The starting design is a 73-residue minibinder set against the ribonuclease VapC from Holophagaceae, whose sequence here may be a single domain.

Target: MRSVDASLLVAALAGGPGGAAAEAFIRTEGPVWISQVVLAEAVRVLEGGYGRTRDQLGLALERLLDNRDLVVDEPGSARAALALYRQGLDFEDALALETARRAGHLPMATLRTALGGVAGAFIPGA

Starting design: SYDFNPDDYGADDEDFDENVDKWFDALDHAFLSESGLKELLKVLRENFDRLTPDEQARVQRYADAYDFPLRPR

Nothing here has been made or tested: all structures and binding effects are computed.

A binder loop lays Phe31 against the target's Ala12, Leu13, Glu23, Ile26 and Leu70, with Ala30 on target Asn67. The binder's third helix brings Arg61, Tyr62, Ala65 and Tyr66 to the target helix running from Asp55 to Arg63. Each design below is made from, and compared with, the best so far, called the template. Swaps always refer to the binder.

## Design 1: position 1

Does S1F hurt predicted binding?

Result: Yes, it hurts. The binder's Ser1 makes a backbone hydrogen bond to target Glu23, and with phenylalanine the model finds no reliable placement for the binder. A backbone bond needs no particular side chain, but a bulky ring may keep the chain end from settling.

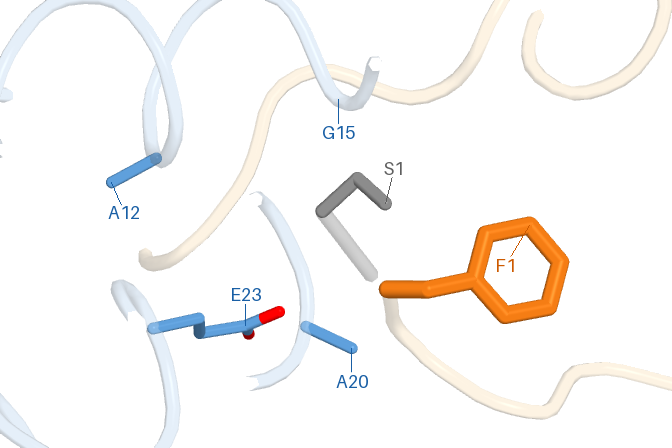
S1F near target Ala12, Gly15, Ala20 and Glu23, with the old side chain gray, the new one orange and target residues blue. In every panel, a dashed line is a polar contact in that particular model; only those that persist from model to model count as bonds in the text.

## Design 2: positions 32, 61 and 65

Is L32E/R61A/A65I predicted to bind more tightly or more loosely than the template?

Result: More loosely, and its position becomes uncertain. In the template, Leu32 grazes target Arg63, Arg61 forms a salt bridge with target Glu62, and Ala65 sits against target Asp55. Losing the bridge or crowding the alanine's site could matter, but the swaps cannot be separated.

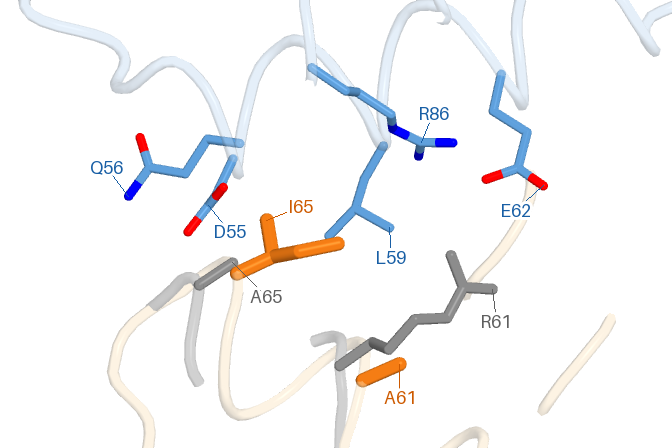
A65I and R61A, laid onto the template's pose, near target Asp55, Gln56, Leu59, Glu62 and Arg86.

## Design 3: position 66

How would binding shift with Y66E?

Result: It is predicted to weaken. The binder's Tyr66 rests on target Gln56, while the glutamate version has no dependable pose. A broad ring probably covers the glutamine better than a flexible, charged side chain does.

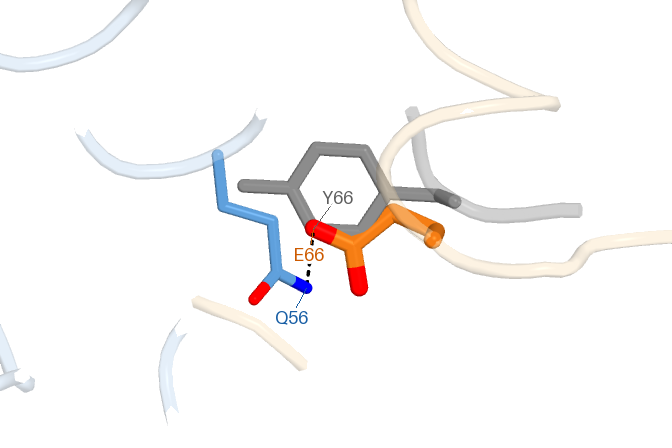
Y66E beside target Gln56.

## Design 4: positions 31 and 65

Is F31Y/A65S expected to bind more tightly than the template?

Result: No, less tightly, with no clear docking. Both swaps add a hydroxyl, one on the largely nonpolar patch around target Leu13 and Ile26, the other against target Asp55. Burying a hydroxyl without a partner is costly, and either could be responsible.

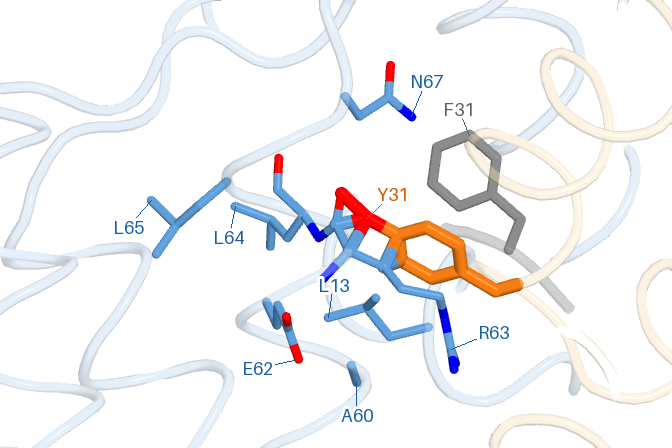
F31Y with target Leu13, Ala60, Glu62, Arg63, Leu64, Leu65 and Asn67.

## Design 5: positions 29 and 34

Does H29L/E34Y harm modelled binding?

Result: Yes, and the binder's placement becomes doubtful. In the template, His29 makes a backbone hydrogen bond to target Arg63, and Glu34, in the second helix, has no lasting target contact. These contacts do not explain the loss.

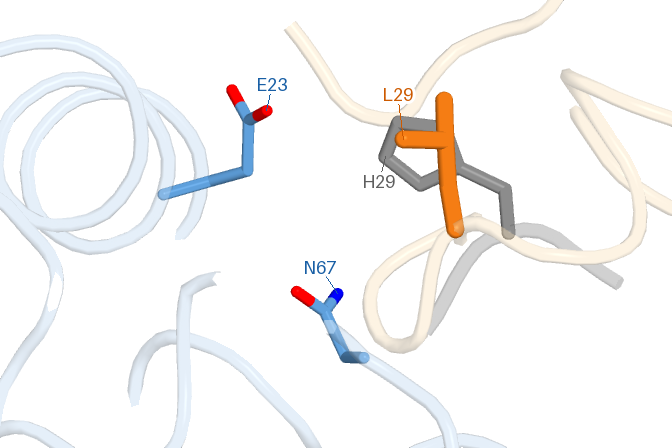
H29L near target Glu23 and Asn67.

## Design 6: position 61

Is R61Y a tighter or a looser binder in the prediction?

Result: Looser, with no settled pose. The binder's Arg61 lies between opposite charges on the target, attracted by Glu62 and repelled by Arg86. Tyrosine removes the repulsion but can form a salt bridge with neither, which may be the greater cost.

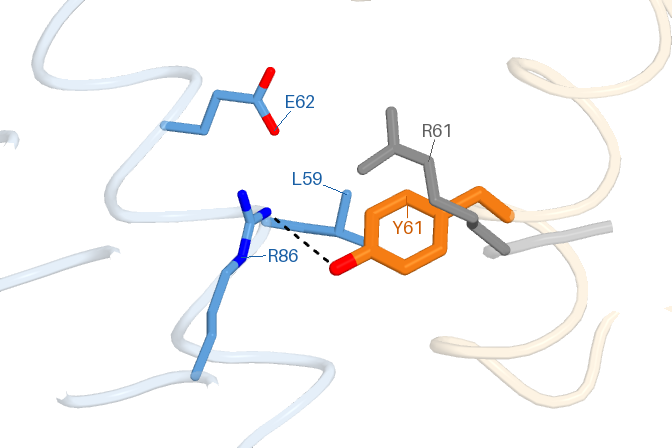
R61Y near target Leu59, Glu62 and Arg86.

## Design 7: positions 2, 62 and 66

What would Y2F/Y62S/Y66W do to binding?

Result: The model expects it to weaken and cannot place the binder with confidence. In the template, Tyr2 brushes target Glu23, Tyr62 lies on target Leu59 and hydrogen-bonds to Arg63, and Tyr66 covers target Gln56. With all of these changed, no single swap can be blamed.

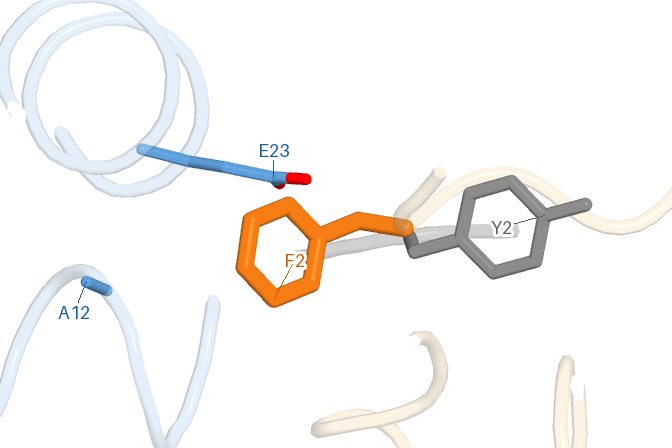
Y2F, laid onto the template's pose, near target Ala12 and Glu23.

## Design 8: position 2

Does Y2F alone give tighter predicted binding?

Result: No, it is about the same, so the template stays. Phenylalanine skims target Glu23 just as tyrosine does, suggesting that the hydroxyl contributes little here.

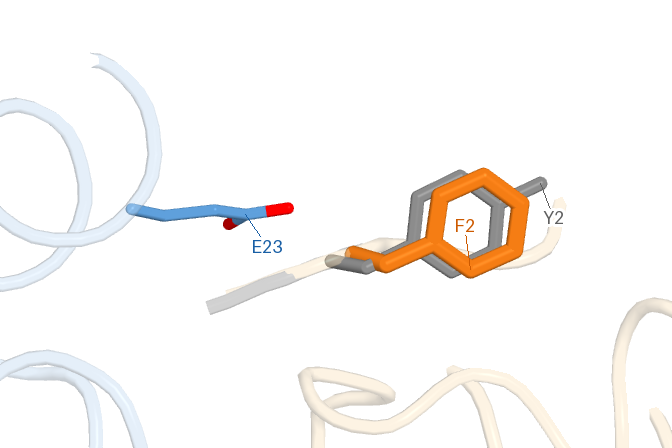
Y2F beside target Glu23.

## Design 9: position 2 again

Does Y2N hurt computed binding?

Result: Yes. With a small polar amide in place of the ring, the binder has no convincing pose. Tyr2's faint contact with target Glu23 hardly accounts for this; the ring may help organize the binder's chain end.

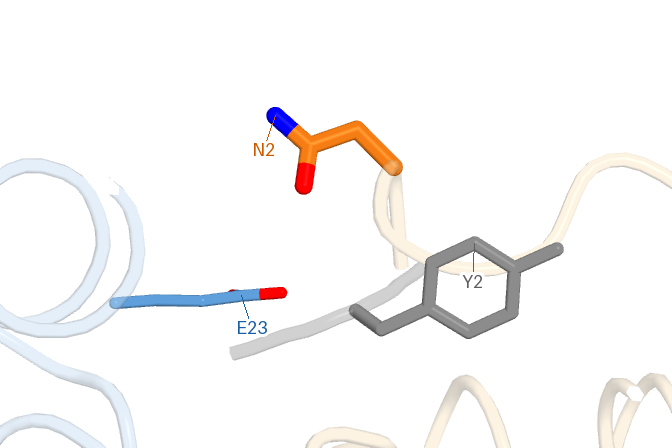
Y2N, laid onto the template's pose, beside target Glu23.

## Design 10: position 31

Is F31Y alone modelled as tighter or looser?

Result: Looser, and the docking is again unreliable. The added hydroxyl is enough to do harm without A65S. The patch formed by target Ala12, Leu13, Ile26 and Leu70 probably disfavors its polarity, its extra length or both.

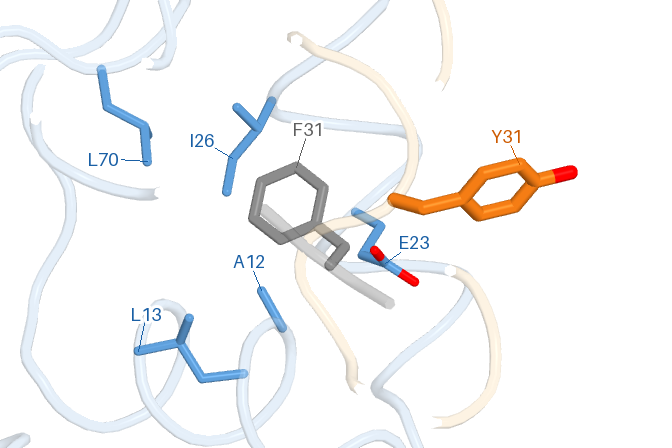
F31Y among target Ala12, Leu13, Glu23, Ile26 and Leu70.

## Design 11: positions 30, 61 and 66

How would binding respond to A30P/R61E/Y66W?

Result: It is predicted to strengthen, and this design becomes the template. Where Ala30 touched only target Asn67, Pro30 also reaches Arg63 and Leu70, and it may stiffen the loop. Glu61 reverses the charge pairing: it bridges to target Arg86 and lies against Leu59, though it is now near the like charge of Glu62. The binder's Arg58 takes over the bridge to target Glu62, and Trp66 keeps the contact with target Gln56. The credit belongs to the swaps as a group.

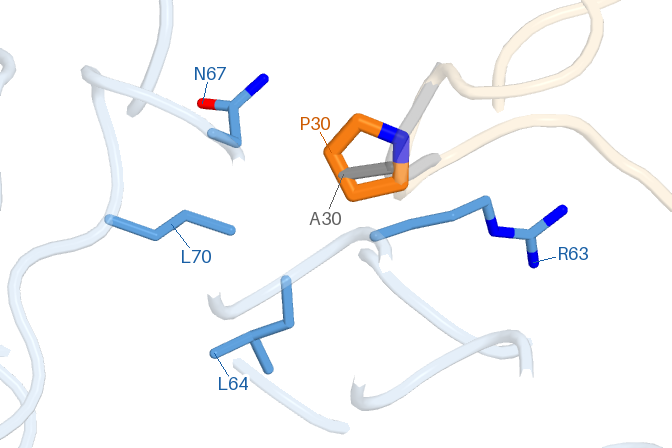
A30P near target Arg63, Leu64, Asn67 and Leu70.

## Design 12: position 61

Is E61Y predicted to bind more tightly than the new template?

Result: No, far less tightly. Tyrosine still touches target Leu59 and escapes the repulsion from Glu62, but the salt bridge to Arg86 is gone. That bridge appears to be worth much more than the repulsion costs.

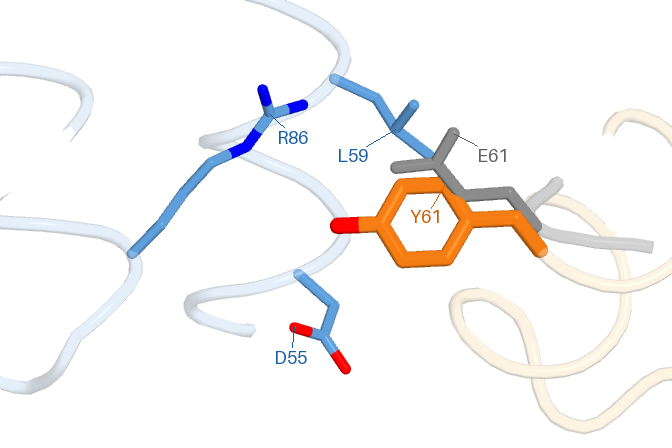
E61Y near target Asp55, Leu59 and Arg86.

## Design 13: position 66

Does W66N hurt predicted binding?

Result: Yes, severely, leaving no trustworthy pose. Asparagine has little of the flat surface that tryptophan lays on target Gln56. Together with Y66E, this suggests that the site wants a large aromatic ring rather than a polar partner.

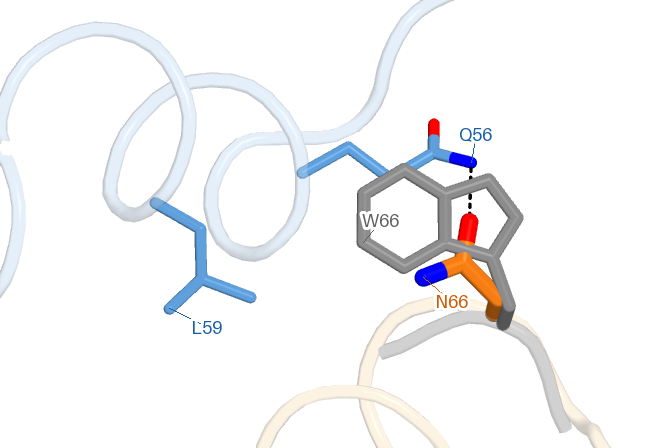
W66N near target Gln56 and Leu59.

## Design 14: position 62

Is Y62S expected to be tighter or looser than the template?

Result: Tighter, and it is carried forward. Tyr62 lay against target Leu59 and Arg63, whereas serine keeps only a hydrogen bond to Arg63. The binder's Pro30 trades target Leu70 for Leu64, and its Arg58 loses the bridge to target Glu62. The smaller side chain may let the binder reseat, although the contacts do not clearly explain the gain. The same swap was part of the weaker design 7, so its value may depend on its surroundings.

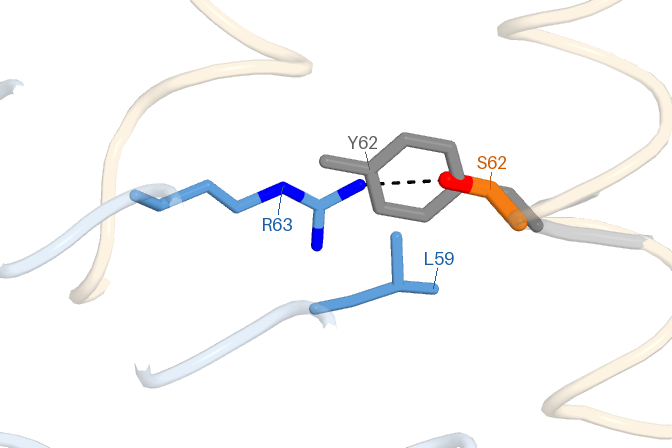
Y62S near target Leu59 and Arg63.

## Design 15: position 2

How would Y2F shift binding on this template?

Result: It would probably strengthen it, by the model's reckoning, so the swap is kept. Tyr2 has no persistent target contact here, but Phe2 settles on target Glu23, and the binder's Ser1 gains a backbone-to-backbone hydrogen bond with target Ala12. The swap was neutral in design 8, so the intervening changes may have put the ring within useful reach.

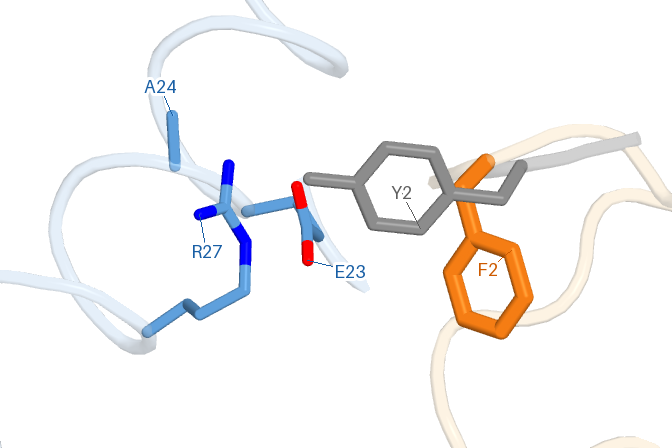
Y2F near target Glu23, Ala24 and Arg27.

## Design 16: positions 20 and 31

Does V20I/F31L bind more tightly in the model?

Result: Yes, more tightly, and it becomes the template. Leu31 keeps the contacts with target Ala12, Leu13, Glu23 and Ile26 while giving up Leu70, and its branched shape may fit the patch better. Position 20, in the binder's first helix, has no regular target contact before or after, but isoleucine could help through the fold. Neither swap is tried alone.

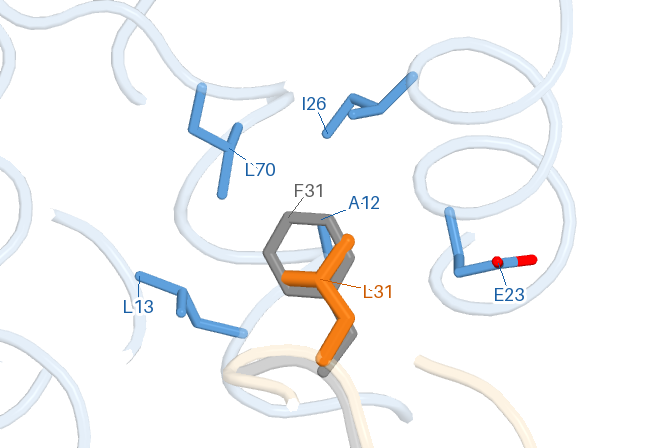
F31L among target Ala12, Leu13, Glu23, Ile26 and Leu70.

## Design 17: position 31

Does L31E hurt modelled binding?

Result: Yes, badly, and the binder no longer docks with any certainty. Glutamate would put a negative charge against the target's nonpolar Ala12, Leu13 and Ile26 and beside its acidic Glu23, a likely mismatch on both grounds.

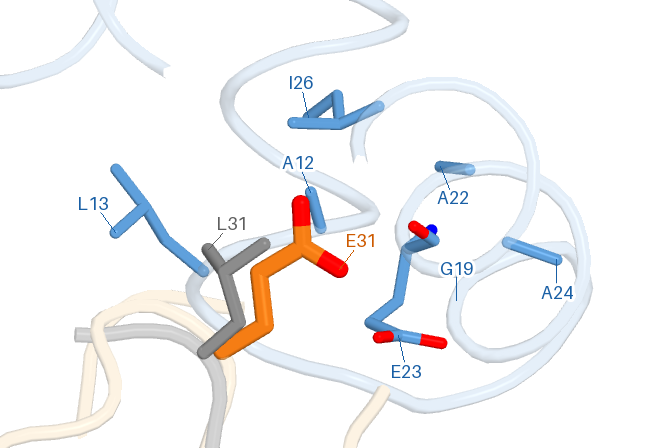
L31E, laid onto the template's pose, near target Ala12, Leu13, Glu23 and Ile26.

## Design 18: positions 1, 31 and 61

Is S1L/L31F/E61Y predicted to be tighter or looser?

Result: Far looser, with no well-defined pose. The swaps enlarge Ser1, whose backbone bonds to that of target Ala12 and Gly19, restore the ring at position 31 and remove the charge that pairs with target Arg86. E61Y alone was very costly earlier and may suffice, so little can be concluded about the others.

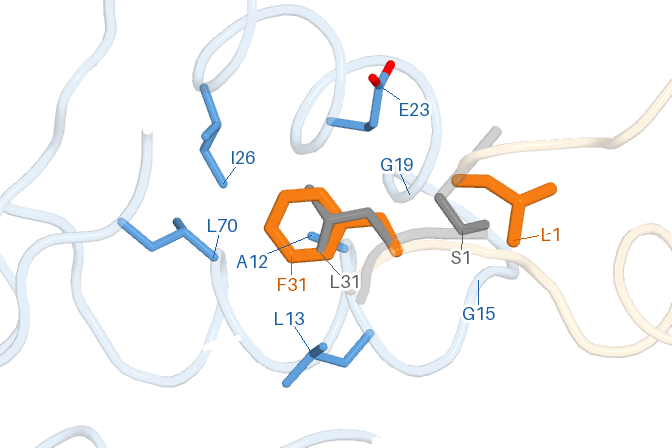
L31F and S1L near target Ala12, Leu13, Gly19, Glu23, Ile26 and Leu70.

## What the target wants

The best overall is design 16, which carries Y2F/V20I/A30P/F31L/R61E/Y62S/Y66W. It has a confidently modelled interface and is predicted to bind far better than the start.

Final design: SFDFNPDDYGADDEDFDENIDKWFDALDHPLLSESGLKELLKVLRENFDRLTPDEQARVQESADAWDFPLRPR

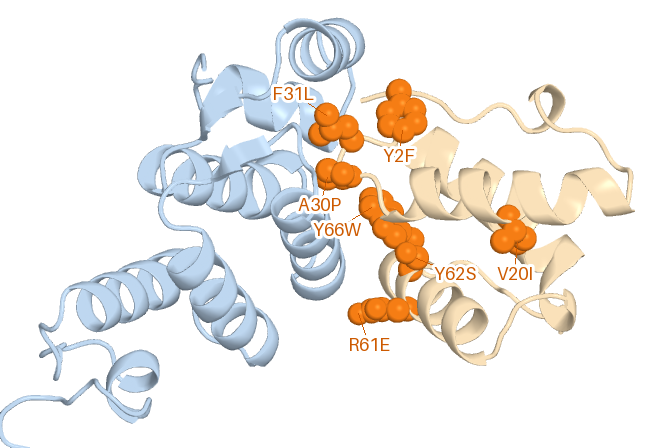
The final complex, with the target pale blue, the binder pale orange and side chains that differ from the start as orange spheres.

The predictions favor a nonpolar side chain at binder position 31, leucine in the best design, on the target's Ala12, Leu13 and Ile26. Beside it, Pro30 fits against target Arg63, Leu64 and Asn67, and the binder's Leu27 makes a backbone hydrogen bond to Arg63. At the chain's start they favor a small Ser1, bonded backbone to backbone with target Ala12 and Gly19, and Phe2 on target Glu23.

Along the third helix, they favor glutamate at 61 to pair with target Arg86, and a large aromatic at 66, where tryptophan covers target Arg52 and Gln56. Ala65 stays close against target Asp55 and Gln56. Serine is preferred to tyrosine at 62 in this setting, though it is not among the final interface contacts.

The predictions argue against a hydroxyl or negative charge at 31, an uncharged ring at 61, smaller polar side chains at 66, asparagine at 2 and bulk at 1.